The starting design is an 85-residue helical minibinder set against a lipoate--protein ligase from Pseudomonadota. All structures and binding outcomes here come from computation, and none has been measured in an experiment.

Target sequence: MPEILITEKPPGGKLFRVKLRLEGGRIARLRVEGDFFIHPEEALEAIEAVFLGGPATKRAVGEMLDSAVQSHPAQWFGITPDDLKAAIEKGIQEAGHGE

Starting binder: EEELRRLRALFEEFRRELPAALEEEGLAARFTPRDRRELFRDDPFWAALRVFMREIEAAGLSPEERRRALRRFGASVARQWLRRQ

Backbone model:
Amino acid sequence: MPEILITEKPPGGKLFRVKLRLEGGRIARLRVEGDFFIHPEEALEAIEAVFLGGPATKRAVGEMLDSAVQSHPAQWFGITPDDLKAAIEKGIQEAGHGE
Amino acid sequence: EEELRRLRALFEEFRRELPAALEEEGLAARFTPRDRRELFRDDPFWAALRVFMREIEAAGLSPEERRRALRRFGASVARQWLRRQ
Repeated sequence: MPEILITEKPPGGKLFRVKLRLEGGRIARLRVEGDFFIHPEEALEAIEAVFLGGPATKRAVGEMLDSAVQSHPAQWFGITPDDLKAAIEKGIQEAGHGE
Repeated sequence: EEELRRLRALFEEFRRELPAALEEEGLAARFTPRDRRELFRDDPFWAALRVFMREIEAAGLSPEERRRALRRFGASVARQWLRRQ
């Protein structure tokens, strides 16, 4: 399956990208890159890992991200958890519209 | 004013410690002088540095603990910066 690339620049935020691969309706790989920092860095690793094997749905993405954010308190600079959630949802929507 | 002065002083310490942090983590070849210059102009970096400053001011660190914290922070921001590539 090809990698889905979502690039966003939220209002008041910085440019970032989500690299997303889906397999059988589940998230096989997710990476976040861009003009942002997450402190401590372990939270970024946890966020990228939390989605693996999970359902590629809006509800599941919200729950998985909220779980990671709650379990790994961190400061976000440049983007917000909501910015990331919206980008992932867009990637999932794009895949569901595939022809 | 006074916070900005402390932030500039911390930035100078950070800048002095960054090369060692990069060497310790094996990042020196990947994190170029251009990367460093661009990082130092990055608004999110300065916001992160300000939060880091408040953390270390509250922690009461020894000089050695402070230097290690600066190096860990430097390695962290460098790794995150390099993800863009």

The binder sits mainly on its third and fourth helices. Its Leu39, Pro44, Phe45, Val77, Gln80 and Trp81 gather around the target's Phe37, while its Pro44, Ala47, Ala48 and Val51 cover the target's Phe77. On the fourth helix, Arg79, Arg83 and Arg84 form salt bridges with the target's Glu41, Glu48 and Asp35, respectively.

## Round 1

Replacing Ala48 with Met and Val51 with Ala is predicted to strengthen binding. Ala48 touches only the target's Phe77, whereas the longer Met also reaches Phe37 and His39. Ala51 keeps the Phe77 contact that Val had. Elsewhere, the binder's Arg84 gains a hydrogen bond to the target's Phe36 backbone, and its Gln80 loses touch with the target's Leu44. Better filling between the aromatic rings is a plausible cause, though neither replacement is isolated. Both enter the baseline, the best design so far.

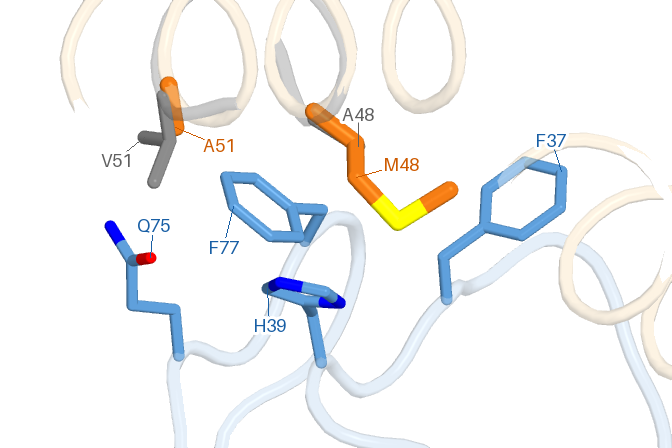
Ala48 to Met and Val51 to Ala by the target's Phe37, His39, Gln75 and Phe77, with old side chains gray, new ones orange and target residues blue. Dashes in these pictures mark polar contacts in a single prediction; some don't hold up in repeat predictions, and the text doesn't count them.

## Round 2

With Phe45 to Gln, Phe73 to Asn and Arg79 to His, estimated affinity falls far below the baseline's. The variant cannot be placed reliably, so only the old contacts offer clues. The two phenylalanines lie against the target's Phe37 and, lightly, His39, and Arg79 pairs with its Glu41. Losing two hydrophobic rings and a salt bridge could all contribute.

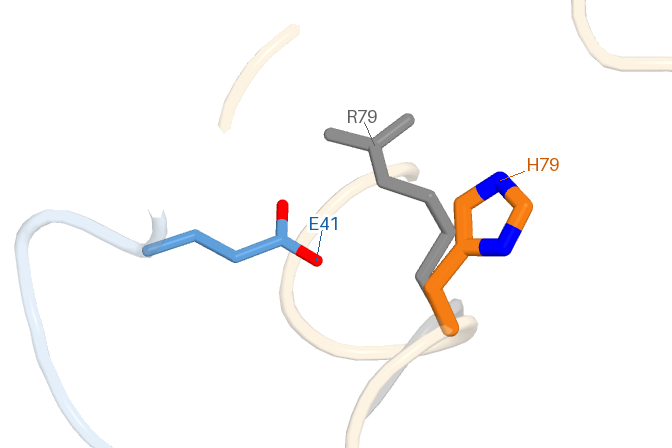
Arg79 to His near the target's Glu41, with the variant laid onto the earlier design's pose.

## Round 3

The variant with Asp42 to Glu and Ala47 to Leu is predicted to bind worse. Asp42 sits near the target's like-charged Asp35, while Glu makes no lasting contact. Leu47 touches the target's Phe77 just as Ala does, so its bulk finds no new partner. The baseline's salt bridge from binder Asp43 to target Lys14 disappears, which may explain the decline.

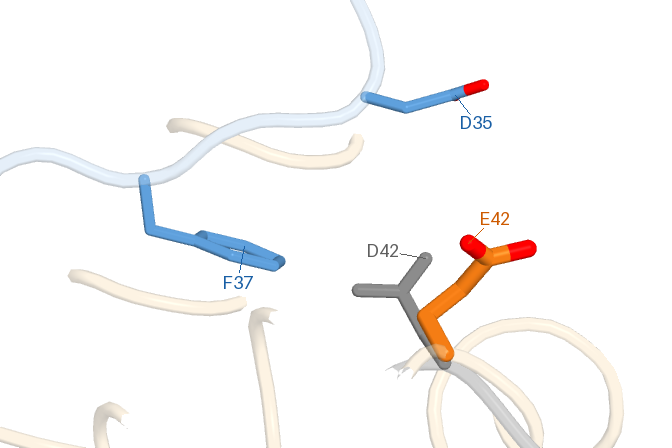
Asp42 to Glu beside the target's Asp35 and Phe37.

## Round 4

With Arg79 to Phe and Gln80 to Glu, the binder is expected to bind far less tightly. No dependable pose emerges. In the baseline, both residues touch the target's Glu41, and Gln80 also rests on its Phe37 and hydrogen-bonds to its Ile38 backbone. Removing a positive charge and adding a negative one beside Glu41 probably turns attraction into repulsion.

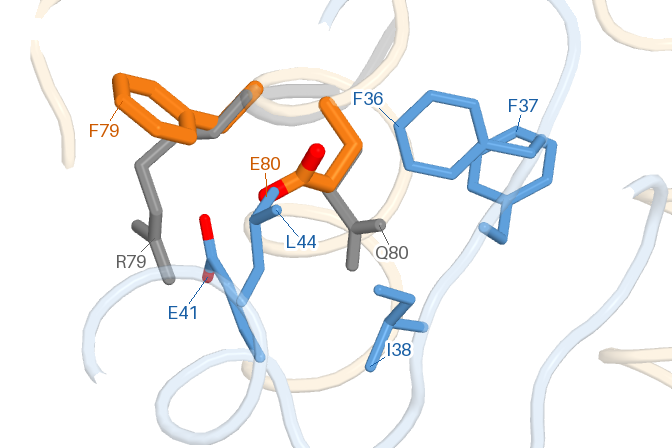
Arg79 to Phe and Gln80 to Glu, laid onto the earlier pose, with the target's Phe36, Phe37, Ile38, Glu41 and Leu44.

## Round 5

Computationally, the binder carrying Leu39 to Ile and Ala47 to Arg compares unfavorably with the baseline. Ile39 still meets the target's Phe37, and Arg47 its Phe77, but the bridge from binder Asp43 to target Lys14 is lost again. Two different large residues at position 47 now coincide with that loss. This suggests crowding, although each comes with a second replacement.

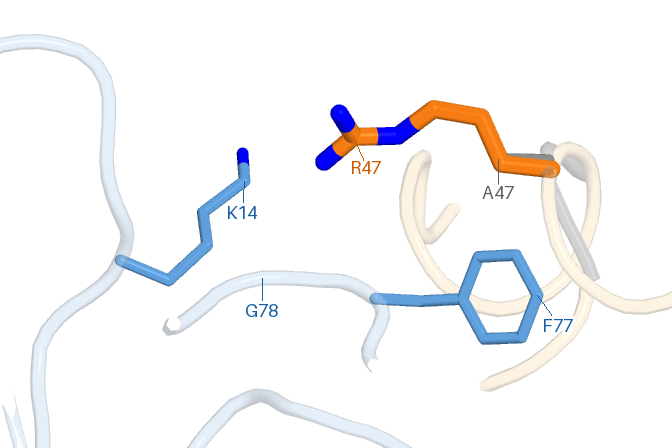
Ala47 to Arg near the target's Lys14, Phe77 and Gly78.

## Round 6

Replacing Phe45 with Tyr is predicted to weaken binding sharply. Either ring lies against the target's Phe37, and the only contact lost is the hydrogen bond from binder Arg84 to the target's Phe36 backbone. That hardly explains so large a drop. Perhaps the added hydroxyl is poorly accommodated in these hydrophobic surroundings.

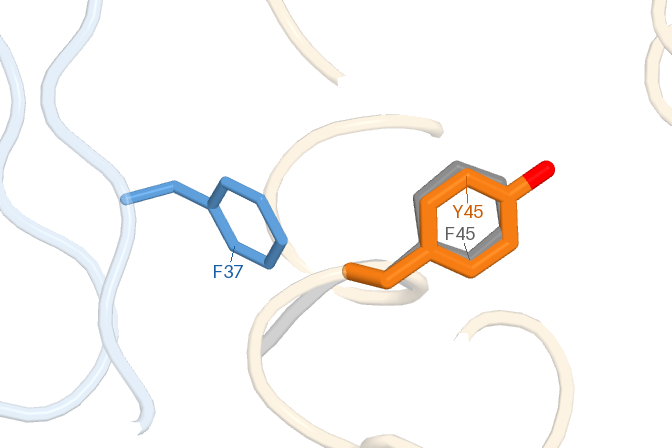
Phe45 to Tyr against the target's Phe37.

## Round 7

For Met48 to Glu with Gln80 to Phe, estimated affinity is much lower than the baseline's. The pose is uncertain. Glu would put a charge where Met nestles among the target's Phe37, His39 and Phe77, and the Phe side chain cannot reproduce Gln80's hydrogen bond to the target's Ile38 backbone. Either could be costly.

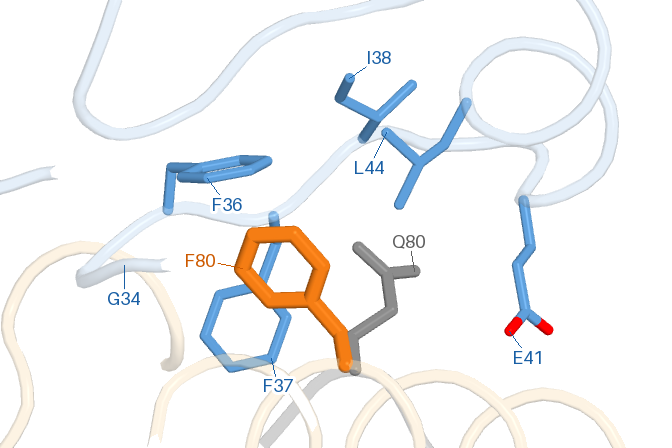
Gln80 to Phe, laid onto the earlier pose, among the target's Gly34, Phe36, Phe37, Ile38, Glu41 and Leu44.

## Round 8

The Ala51 to Met variant is predicted to bind about as well as the baseline. Met keeps Ala's contact with the target's Phe77 and extends to its His39 and Gln75. There appears to be room here, but touching more residues brings no evident benefit, and Ala stays.

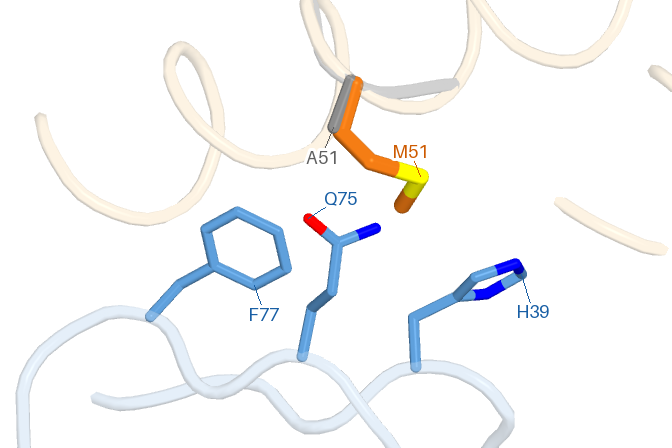
Ala51 to Met beside the target's His39, Gln75 and Phe77.

## Round 9

With Asp42 to Asn, the binder is expected to bind more tightly. Asp holds a negative charge close to the target's Asp35. Asn is nearly the same shape but neutral, and its amide hydrogen-bonds to that carboxylate. Since this is the only replacement, trading repulsion for a hydrogen bond is a convincing inference. Asn42 joins the baseline.

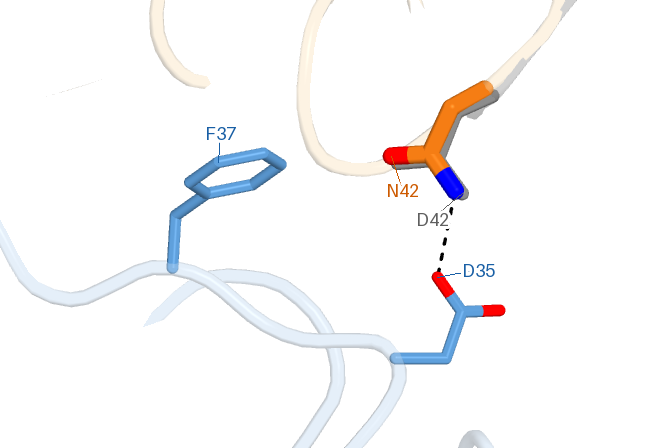
Asp42 to Asn next to the target's Asp35 and Phe37.

## Round 10

Computationally, combining Asn42 to His, Ser76 to Lys, Trp81 to Ser and Gln85 to Thr compares very unfavorably with the baseline. The variant has no trustworthy placement. It replaces two hydrogen-bonding residues, Asn42 at the target's Asp35 and Ser76 at its Glu41. Trp81 only grazes the target's Phe37, and Gln85 its Arg17 and Glu33. The blame cannot be divided among the four.

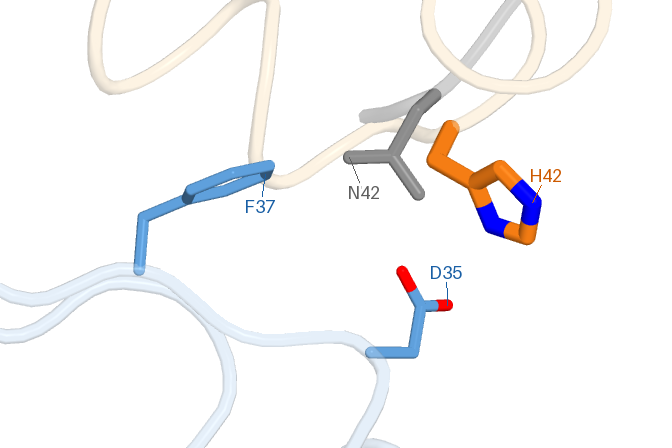
Asn42 to His by the target's Asp35 and Phe37.

## Round 11

Leu39 to Gln, Arg79 to Gln and Arg83 to Tyr together are predicted to weaken binding greatly. The binder's position is unresolved. The arginines' salt bridges to the target's Glu41 and Glu48 are no longer possible, and a polar group replaces Leu39 against its Phe37. Arg83 may be especially hard to substitute, since it also touches the target's Leu44 and hydrogen-bonds to its Val32 backbone.

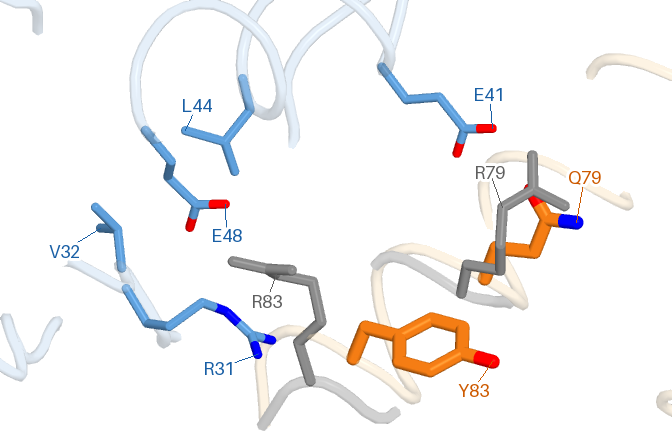
Arg79 to Gln and Arg83 to Tyr with the target's Arg31, Val32, Glu41, Leu44 and Glu48.

## Round 12

The Met48 to Leu variant has an estimated affinity close to the baseline's. Both side chains contact the target's Phe37, His39 and Phe77, so either medium-sized hydrophobic residue seems to suit this spot. The baseline retains Met.

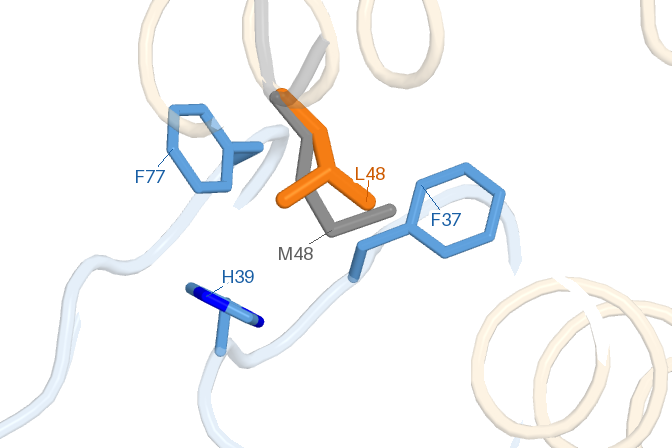
Met48 to Leu among the target's Phe37, His39 and Phe77.

## Round 13

The variant with Leu39 to Ile and Arg79 to Lys is predicted to bind worse. Lys keeps the salt bridge to the target's Glu41 but lacks Arg's packing against it, and Ile only brushes the target's Phe37. The binder also loses its Asn42 hydrogen bond to Asp35, its Pro44 contact with Phe37 and its Phe73 contact with His39. These conservative replacements seem to loosen the wider fit.

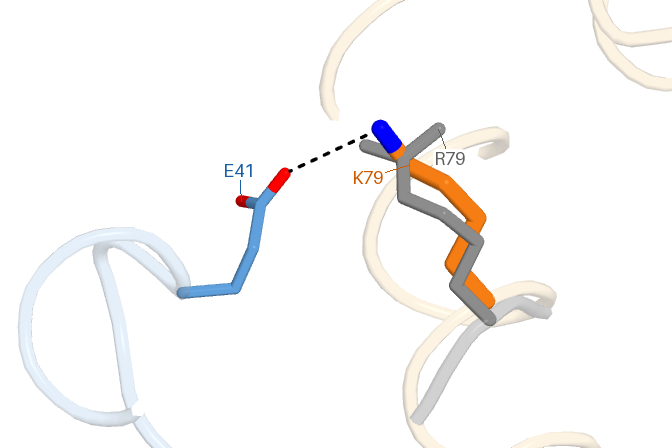
Arg79 to Lys facing the target's Glu41.

## Round 14

With Glu2 to Asp, Pro44 to Val and Met48 to Leu, the binder is expected to bind more tightly. Val44 keeps Pro's contacts with the target's Lys14, Phe37, Phe77 and Gly78 and adds Asp35 and Phe36. Position 2 stays off the interface, and Leu48, with the same partners as Met, makes little difference alone. That points to Val44, though it is never tested singly. The gain comes despite the binder's Asp43 approaching the target's like-charged Asp35. All three replacements carry forward.

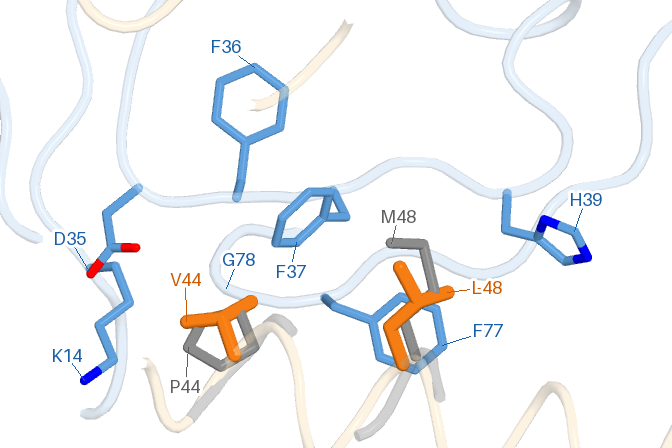
Pro44 to Val and Met48 to Leu against the target's Lys14, Asp35, Phe36, Phe37, His39, Phe77 and Gly78.

## Round 15

Computationally, the binder carrying Leu48 to Met, Phe52 to Lys, Glu55 to Asp and Trp81 to Glu fares far worse than the baseline. No convincing pose is found. Met48 is an unlikely culprit, given round 12. More plausibly, charges are unwelcome where Phe52 and Trp81 skim the target's His39 and Phe37, or Asp is too short to keep Glu55's hydrogen bond to His39.

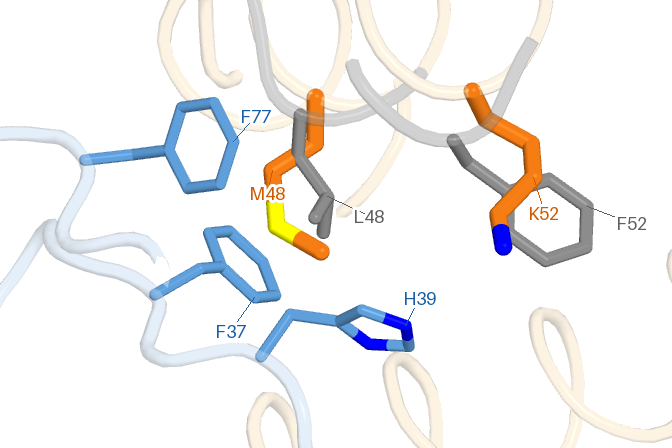
Leu48 to Met and Phe52 to Lys near the target's Phe37, His39 and Phe77.

## Round 16

Glu1 to Ser, Glu23 to Arg, Pro33 to Ala and Phe52 to Tyr together are predicted to strengthen binding. Only position 52 meets the target, where Tyr rests against His39 more fully than Phe does. The binder's Gln80 regains the target's Leu44, while its Arg84 loses the bond to the target's Phe36 backbone. Tyr52 is the visible candidate, but the others could help through helix stability or overall charge. All four are kept.

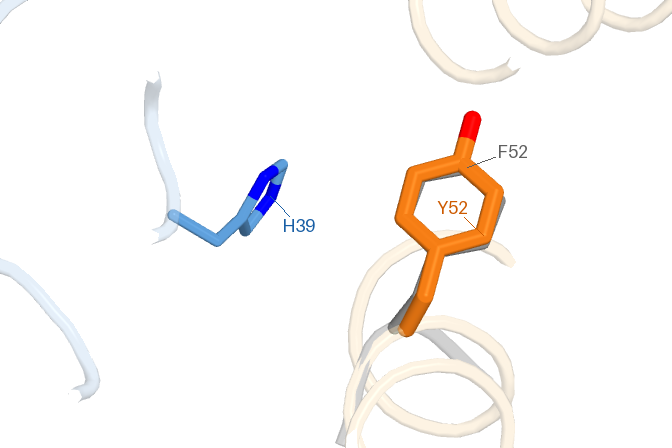
Phe52 to Tyr beside the target's His39.

## What the target wants

The round 16 design is the best overall, with a confidently modelled interface and predicted binding far better than the starting design's.

Final binder: SDELRRLRALFEEFRRELPAALREEGLAARFTARDRRELFRNDVFWALLRAYMREIEAAGLSPEERRRALRRFGASVARQWLRRQ

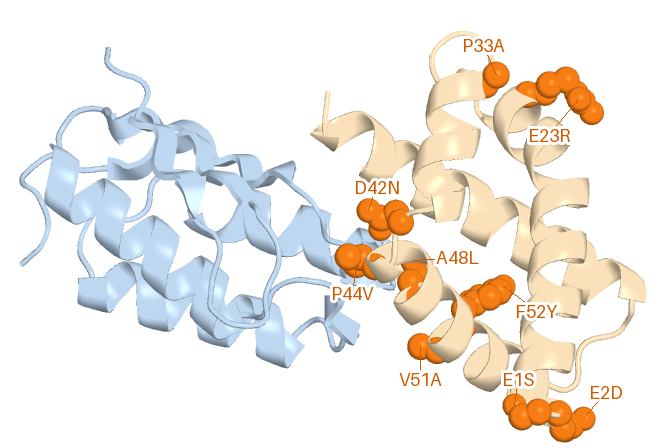
The whole final complex, with the target pale blue, the binder pale orange and side chains that differ from the start as orange spheres.

The predictions favor hydrophobic cover over the target's Phe37, His39 and Phe77. On the binder, that means Leu39, Val44, Phe45 and Val77, Met or Leu at 48, and aromatic rings at 52 and 73. Position 51 accepts Ala or Met, while 47 seems best left small.

Around that patch, they favor polar partners matched to the target: neutral Asn42 for Asp35, Asp43 for Lys14, Glu55 for His39, Ser76 for Glu41 and Gln80 for the Ile38 backbone. The binder's Arg79, Arg83 and Arg84 supply positive charge for the target's Glu41, Glu48 and Asp35.

The clearest things to avoid are Tyr at binder position 45 and Asp at 42, each isolated by a single replacement. On the weaker evidence of combined replacements, the predictions also disfavor charges on the aromatic patch, Ile at 39, and giving up Arg79, Gln80 or Arg83.